# Tuning a minibinder for a GerMN domain-containing protein

The surface this binder covers combines a partly hydrophobic loop, a helix bearing a tyrosine among acidic residues, and a scattering of nearby charges. It belongs to a GerMN domain-containing protein from a Bacteroidota bacterium.

Target sequence: MKFFIYLFIFLGCSSDNIEIFLVKNNVSEKKTVSGDVVKQNIDSIVKNSSEILRLAISDDYMTEYYFNNSLIEINFNEFKEINSPATGRIEVNKLILPLTGDLAPDSISGVATLILYSKNGLLGNPVRIKNGYNYINNIKTLFN

The binder has 64 residues and two helices.

Starting sequence: SPKKEENIRELTAFYQSMRGRLQKMLAAAEADGSQAELAEKLRGMLVRAERDYEKELAELEAEP

In silico complex, binder last:
């Protein structure tokens, strides 16, 4: 019965875990979750990533950001293709969602910031997330 | 243009905020005589941040 062989192979490869970090002043707490747990929030973030900011950020800026702020870091086990209105199709392996500091979500407007890492490193222009405050808060609940 | 002026204002505020935080960190590292390597790293970061700001500002000013 070849059906059971395909089922076991499919089940063995069917669930990708991702690592999600809550970082506070360069100290992190990790959660490893099934991608399905956060998929809807990540899809919503990508779909609502509508505008590239003109602000150029550097690796030095991100180093300082990690030391002085809180953020959520989402690490994929593999490169994921995303297709956002702001960036088009790109492959990414890491998303950063600032919680405090210059790029913190605005609770009044709901606008938040997405920082992307590709296989070539930091994409220097952050992306504005329409209604991102709510999607980020949903991910934050993993860390209660 | 109003959009260009706003973009320049946002870029400048962003740089000034980062510069202020790095300068504060540098002052603390210099006051602690055991942190010379960190102080030198922070000085390098300040130089690069200013250079990057000047480059980005020039690009924005050149836009129509």
């Amino acid at each position: 019965m070849k059906f059971f062989i395909y089922l076991f192979i499919f089940l063995g490869c069917s669930s990708d875990n991702i690592e999600i970090f809550l970082v506070k002043n360069n100290v992190s707490e990790k959660k490893t979750v099934s991608g399905d747990v956060v998929k809807q929030n990540i899809d919503s973030i990508v779909k609502n990533s509508s505008e590239i900011l003109r602000l150029a950020i550097s690796d030095d800026y991100m180093t300082e950001y990690y030391f002085n702020n809180s953020l959520i870091e989402i690490n994929f086990n593999e490169f994921k293709e995303i297709n956002s209105p702001a960036t088009g199709r790109i492959e990414v392996n890491k998303l950063i969602l600032p919680l405090t500091g210059d790029l913190a979500p605005d609770s009044i407007s709901g606008v938040a910031t997405l920082i992307l890492y590709s296989k070539n490193g930091l994409l220097g222009n952050p992306v504005r997330i329409k209604n991102g405050y709510n999607y980020i808060n949903n991910i934050k609940t993993l860390f209660n | 243009s109003p959009k260009k002026e706003e973009n320049i204002r946002e870029l400048t505020a962003f740089y000034q905020s980062m510069r202020g935080r790095l300068q504060k960190m540098l002052a603390a590292a210099e006051a602690d005589g055991s942190q010379a390597e960190l102080a030198e790293k922070l000085r390098g970061m300040l130089v690069r941040a200013e250079r990057d700001y000047e480059k980005e500002l020039a690009e924005l000013e050149a836009e129509p």

All structures and binding effects here are computed by a predictive model, not measured in a laboratory. Each variant is made from, and compared with, the current lead: the best design so far, initially the starting sequence.

## R21H

Binder R21, on helix 1, forms salt bridges with target E64 and D102. What happens with histidine there?

Prediction: Binding is expected to stay about the same, and the current lead stands. Histidine still rests against E64 but loses the salt bridges, suggesting that they are dispensable.

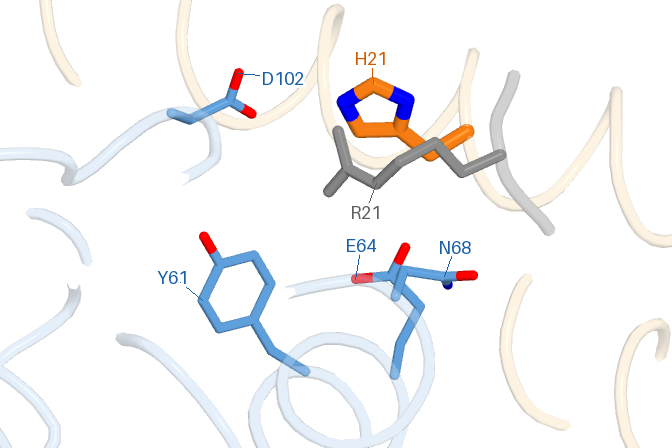
R21H, with the old side chain gray, the new one orange, and target Y61, E64, N68 and D102 blue. Only one of the repeated predictions is pictured each time, with dashes for its possible hydrogen bonds; some don't hold up in repeat predictions, and the text doesn't count them.

## E10R+F14L+E56R

Binder F14 nestles against target L55, I57 and Y61. Binder E10 only grazes target L55, as binder E56 does target R54 and A56. How do these swaps fare together?

Prediction: A large predicted loss. The binder cannot be placed reliably, so contacts offer no explanation. Losing the aromatic ring may matter, but so may either charge reversal.

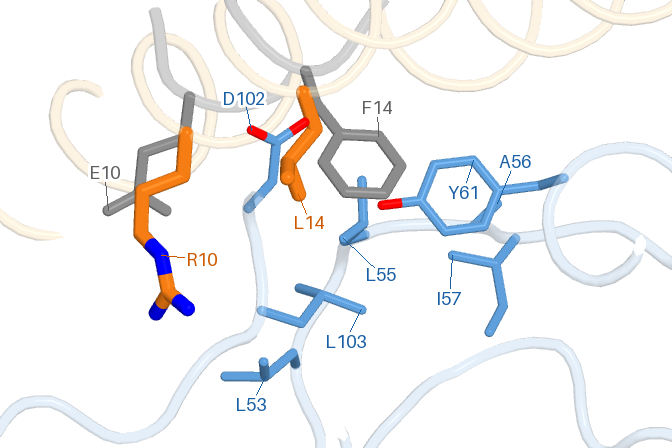
F14L and E10R, shown with target residues including L55, I57 and Y61.

## F14W

Tryptophan enlarges the binder's ring beside target L55, I57 and Y61. Does size matter here?

Prediction: Modelled binding is essentially unchanged, and the swap is not kept. Tryptophan retains the same partners, while binder L60 loses touch with target R54. The patch seems to accept a larger ring without rewarding it.

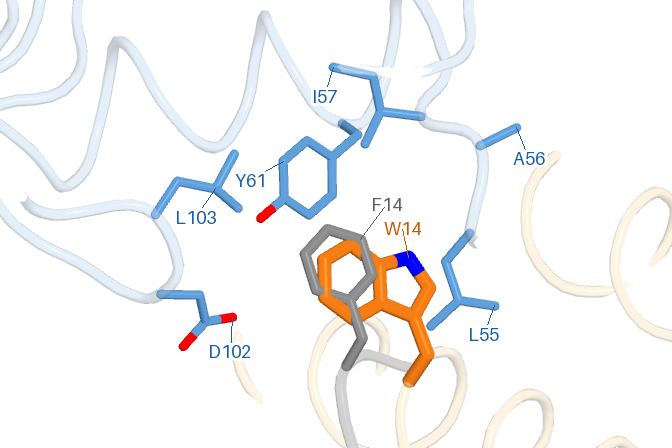
F14W among target L55, I57, Y61 and L103.

## R21E

Binder R21 pairs with the target's acidic E64 and D102. What if its charge is reversed?

Prediction: The swap is predicted to diminish binding sharply. No dependable bound structure emerges, but repulsion between the new glutamate and those acids is a likely cause.

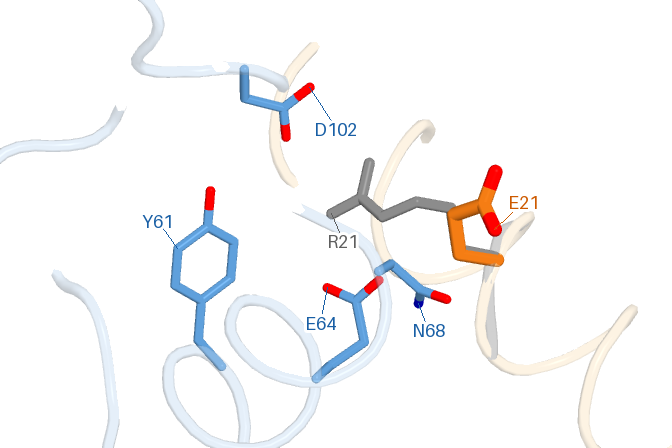
R21E laid onto the earlier design's pose, near target E64 and D102.

## R21Q

Glutamine is polar but uncharged. Can it stand in for the binder arginine that bridges to target E64 and D102?

Prediction: Expected affinity holds about level, leaving the current lead in place. Glutamine merely brushes D102, and binder M45 gains contact with E64. Avoiding a negative charge at position 21 apparently matters more than keeping a positive one.

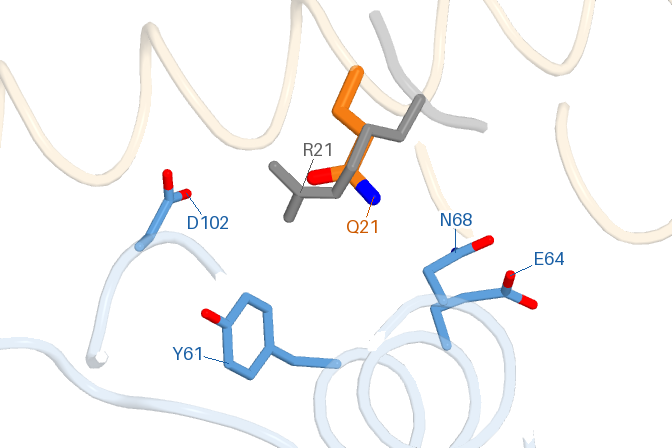
R21Q beside target Y61, E64, N68 and D102.

## R48K

On helix 2, binder R48 makes a salt bridge with target D60. How does lysine compare?

Prediction: No real change in binding is predicted, so arginine stays. Lysine gives up the bridge and only skims target S58, while binder R21 loses its packing against target E64. The D60 bridge appears to contribute little.

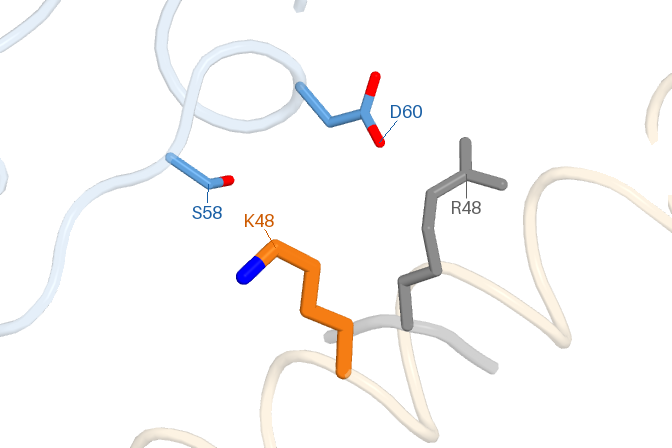
R48K with target S58 and D60.

## E56M

Binder E56, on helix 2, hardly reaches target R54 and A56. What does a flexible, nonpolar methionine do here?

Prediction: A large predicted gain makes this variant the current lead. Methionine settles against target A56. Alanine's methyl group probably suits a hydrophobic neighbor better than a carboxylate, which is costly to pull out of water.

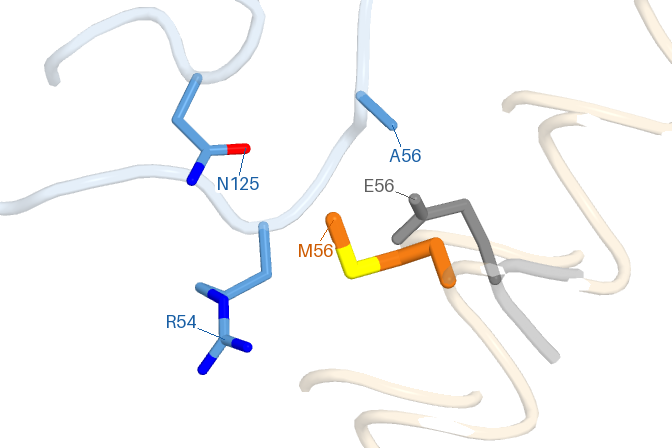
E56M beside target R54, A56 and N125.

## K24Q

Binder K24, on helix 1, has no lasting contact with the target. Does removing its charge register?

Prediction: Computed binding stays much the same, and the swap is left behind. Glutamine finds no consistent partner either, which fits a position outside the interface.

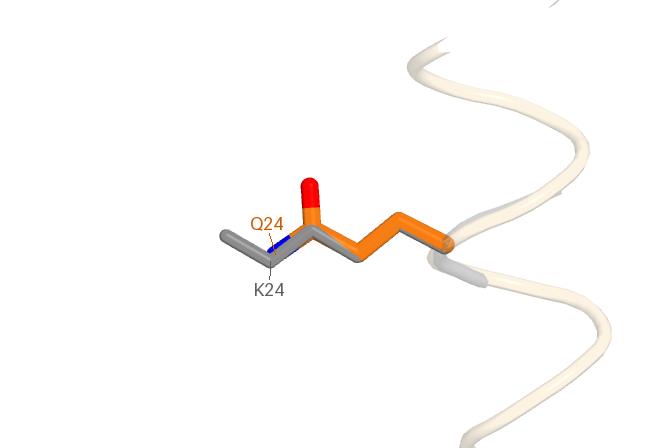
K24Q, with no target residue close enough to draw.

## R21E with M56 in place

The current lead now carries M56. How does it respond when binder R21, the partner of target E64 and D102, becomes glutamate?

Prediction: This variant is expected to be a far weaker binder, again with no trustworthy placement. The methionine seemingly cannot offset the cost of facing acids with another acid.

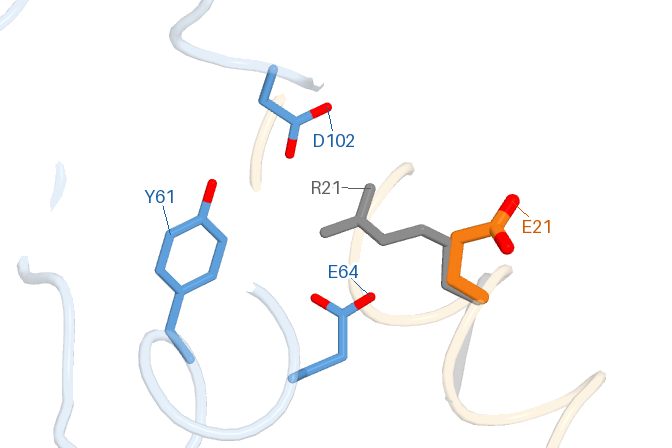
R21E overlaid on the earlier design's pose, with target Y61, E64 and D102.

## L11K

Binder L11, on helix 1, lies against target L55, leucine to leucine. What does lysine do to this pairing?

Prediction: It is expected to reduce affinity. Lysine only grazes target R54 and L55. Binder K3, N7 and F14 lose their respective contacts with target E51, R54 and I57, though binder M45 picks up target T63. A charge at this nonpolar spot probably unsettles the neighboring interface.

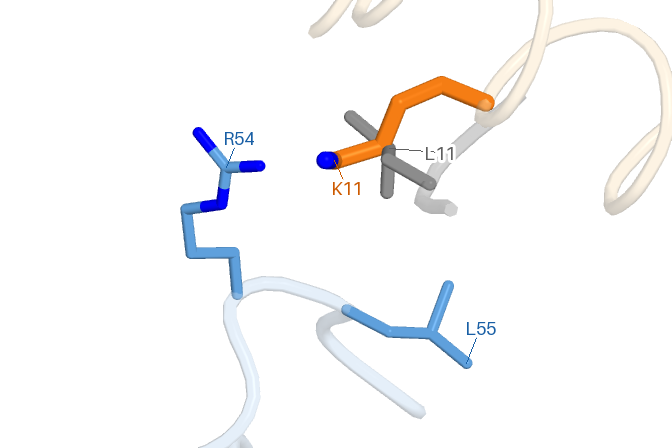
L11K next to target R54 and L55.

## L11P+R48W+L60M

Binder L11 touches target L55, binder R48 pairs with target D60, and binder L60 leans on target R54. What comes of replacing all three?

Prediction: A steep predicted loss, with no reliable bound arrangement to inspect. Proline is a natural suspect because it interrupts a helix's backbone hydrogen bonds, but its effect cannot be separated from the other swaps.

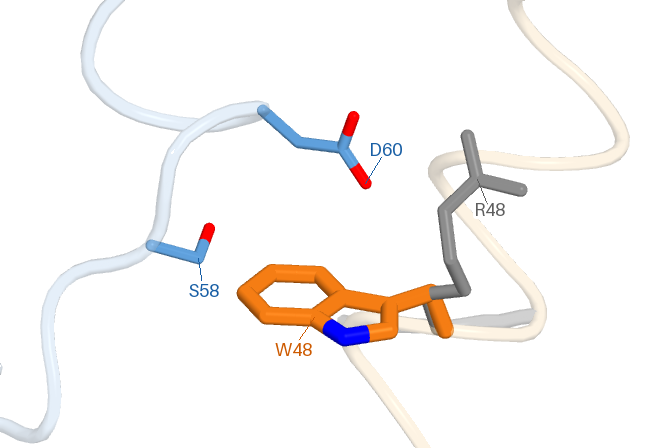
R48W laid onto the earlier design's pose, beside target S58 and D60.

## E6R+N7D+L60I

Binder E6 has no steady partner, while binder N7 and L60 both rest on target R54. How do two charge changes and a differently branched side chain play out?

Prediction: The combination is predicted to boost binding, and all three swaps enter the current lead. Binder R6 forms a salt bridge with target E51 as binder K3 loses its own. Binder D7 and I60 keep contact with target R54, joined by binder M56. Binder F14 gains target D102, while binder M25 leaves target F67.

These additions may outweigh the like charges now close together: binder R6 near target R128, and binder D7 near target E51. No single swap can take the credit.

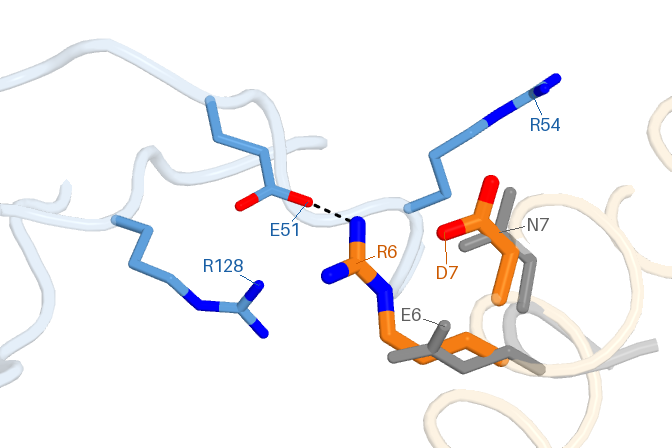
N7D and E6R with target E51, R54 and R128.

## S17D

Binder S17, on helix 1, hydrogen-bonds to target D102. What follows when it becomes aspartate?

Prediction: A weaker binder is expected. The new acid sits near D102, binder F14 loses target D102 and L103, and binder R21 no longer packs against target E64. Trading a hydrogen bond for repulsion is the likely reason.

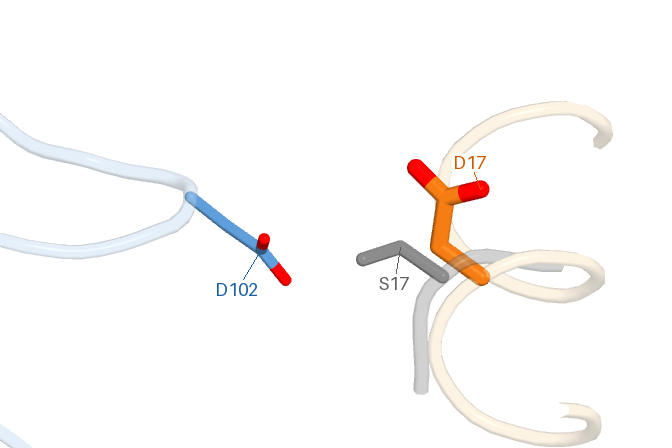
S17D beside target D102.

## M18F

In the current lead, binder M18 on helix 1 rests against target Y61. How does phenylalanine fit?

Prediction: The swap is expected to enhance affinity and joins the current lead. The ring spans target D60, Y61 and E64, suggesting that its broad, rigid face covers this helix better than methionine does.

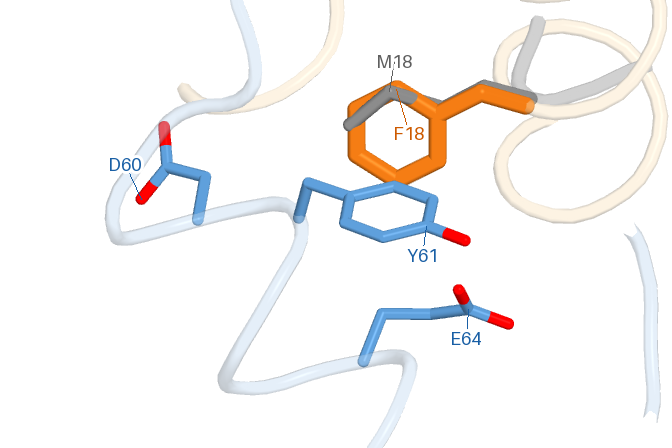
M18F with target D60, Y61 and E64.

## D7S+F14A+F18L

Binder D7 contacts target R54. Binder F14 meets target L55, I57, Y61, D102 and L103, and binder F18 covers target D60, Y61 and E64. What if all three shrink?

Prediction: A large predicted loss. Serine keeps R54, but alanine scarcely reaches L55, and leucine retains only Y61 and E64. Binder L22 gains target E64, while binder M56 loses target R54. Stripping away aromatic packing is the probable cause, though the swaps act together here.

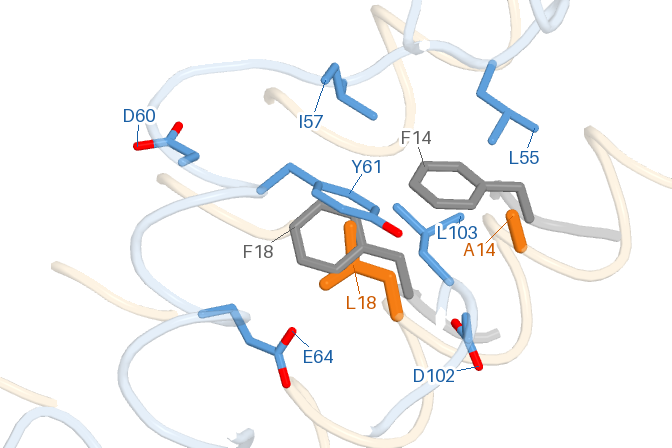
F14A and F18L amid target L55, I57, D60, Y61, E64, D102 and L103.

## F18L

What does leucine do on its own in place of binder F18, the ring lying across target D60, Y61 and E64?

Prediction: It is predicted to diminish binding. Leucine holds only Y61, and binder R21 loses its packing on E64, so reduced coverage plausibly explains the result. The loss is milder than the previous variant's, implying that F14A, D7S or both added to that one.

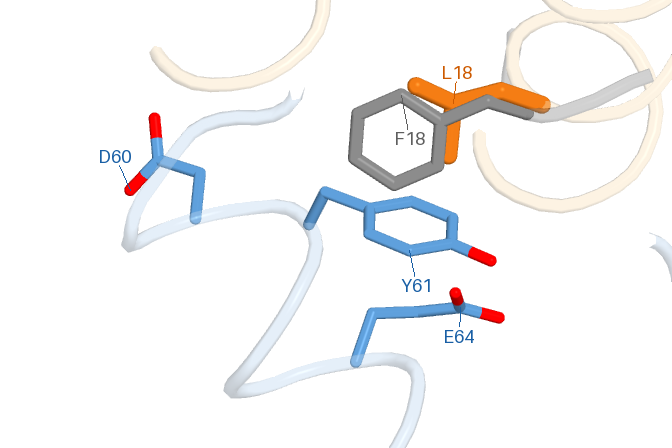
F18L beside target D60, Y61 and E64.

## F18N+M56E+E63D

Binder F18 covers target D60, Y61 and E64, binder M56 lies against target R54 and A56, and E63 in the binder's tail bridges to R54. How does a more polar set compare?

Prediction: The set is expected to reduce affinity. Asparagine keeps only Y61. Binder E56 still touches R54 and A56, and both it and binder D63 form salt bridges with R54. The added charge pairing seemingly fails to repay the lost hydrophobic surface, although the blame cannot be divided.

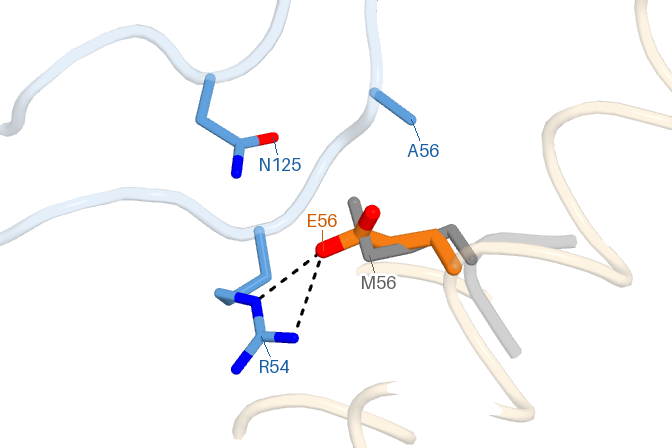
M56E with target R54, A56 and N125.

## L11Y

Binder L11 sits against target L55. What happens with a bulkier, aromatic tyrosine?

Prediction: The result is a predicted loss. Tyrosine contacts target A56 instead, binder M56 loses that same partner, and binder F14 loses target D102 and L103. Binder D7 gains a salt bridge with target R54 and binder M25 meets target F67, but the ring probably displaces more useful packing.

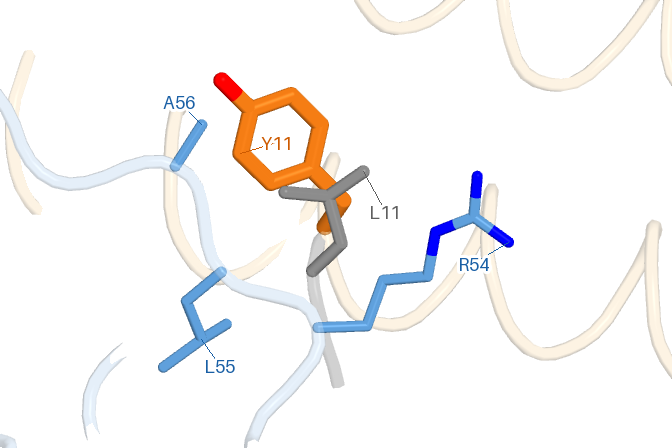
L11Y near target R54, L55 and A56.

## E59D

Binder E59, on helix 2, makes only glancing contact with target R54. Does shortening it matter?

Prediction: Modelled affinity is about the same, and the current lead stays. Aspartate also just brushes R54, consistent with a peripheral position.

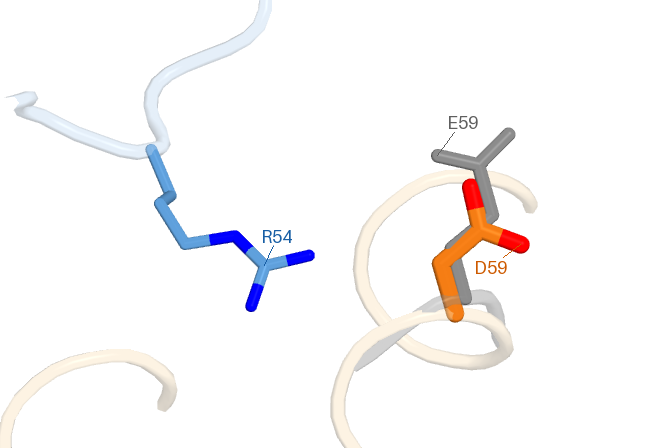
E59D beside target R54.

## What this target wants from a binder

The best design overall carries E6R+N7D+M18F+E56M+L60I. It is expected to be a much stronger binder than the starting design, and its interface is modelled with confidence.

Final sequence: SPKKERDIRELTAFYQSFRGRLQKMLAAAEADGSQAELAEKLRGMLVRAERDYEKMLAEIEAEP

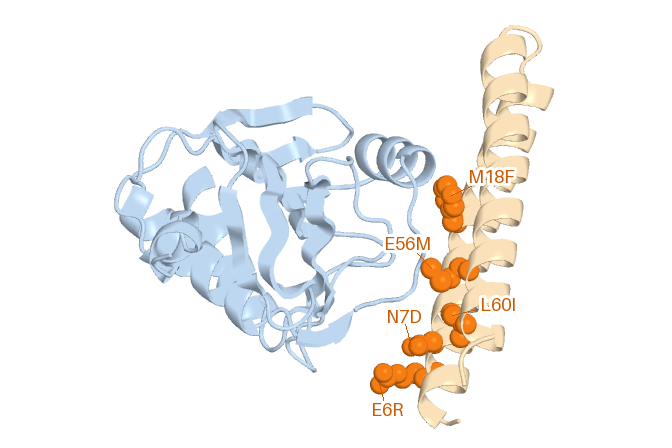
The final complex, with the target pale blue, the binder pale orange, and side chains that differ from the start as orange spheres.

The predictions favor an interface carried by hydrophobic side chains at binder positions 11, 14, 18 and 56. Leucine at 11 suits target L55. An aromatic ring at 14, phenylalanine or tryptophan, covers target L55, I57 and Y61. Phenylalanine at 18 outperforms methionine and leucine on the target helix, and methionine at 56, against target A56, gives the largest predicted gain of any single swap.

Around that core, the predictions favor a hydrogen-bonding serine at binder position 17 and, as a group, binder R6, D7 and I60. The salt bridges from binder positions 21 and 48 each appear optional. The things to avoid are acids at 17 and 21, which face an acidic part of the target, lysine or tyrosine at 11, and probably proline at 11 or a small side chain at 14.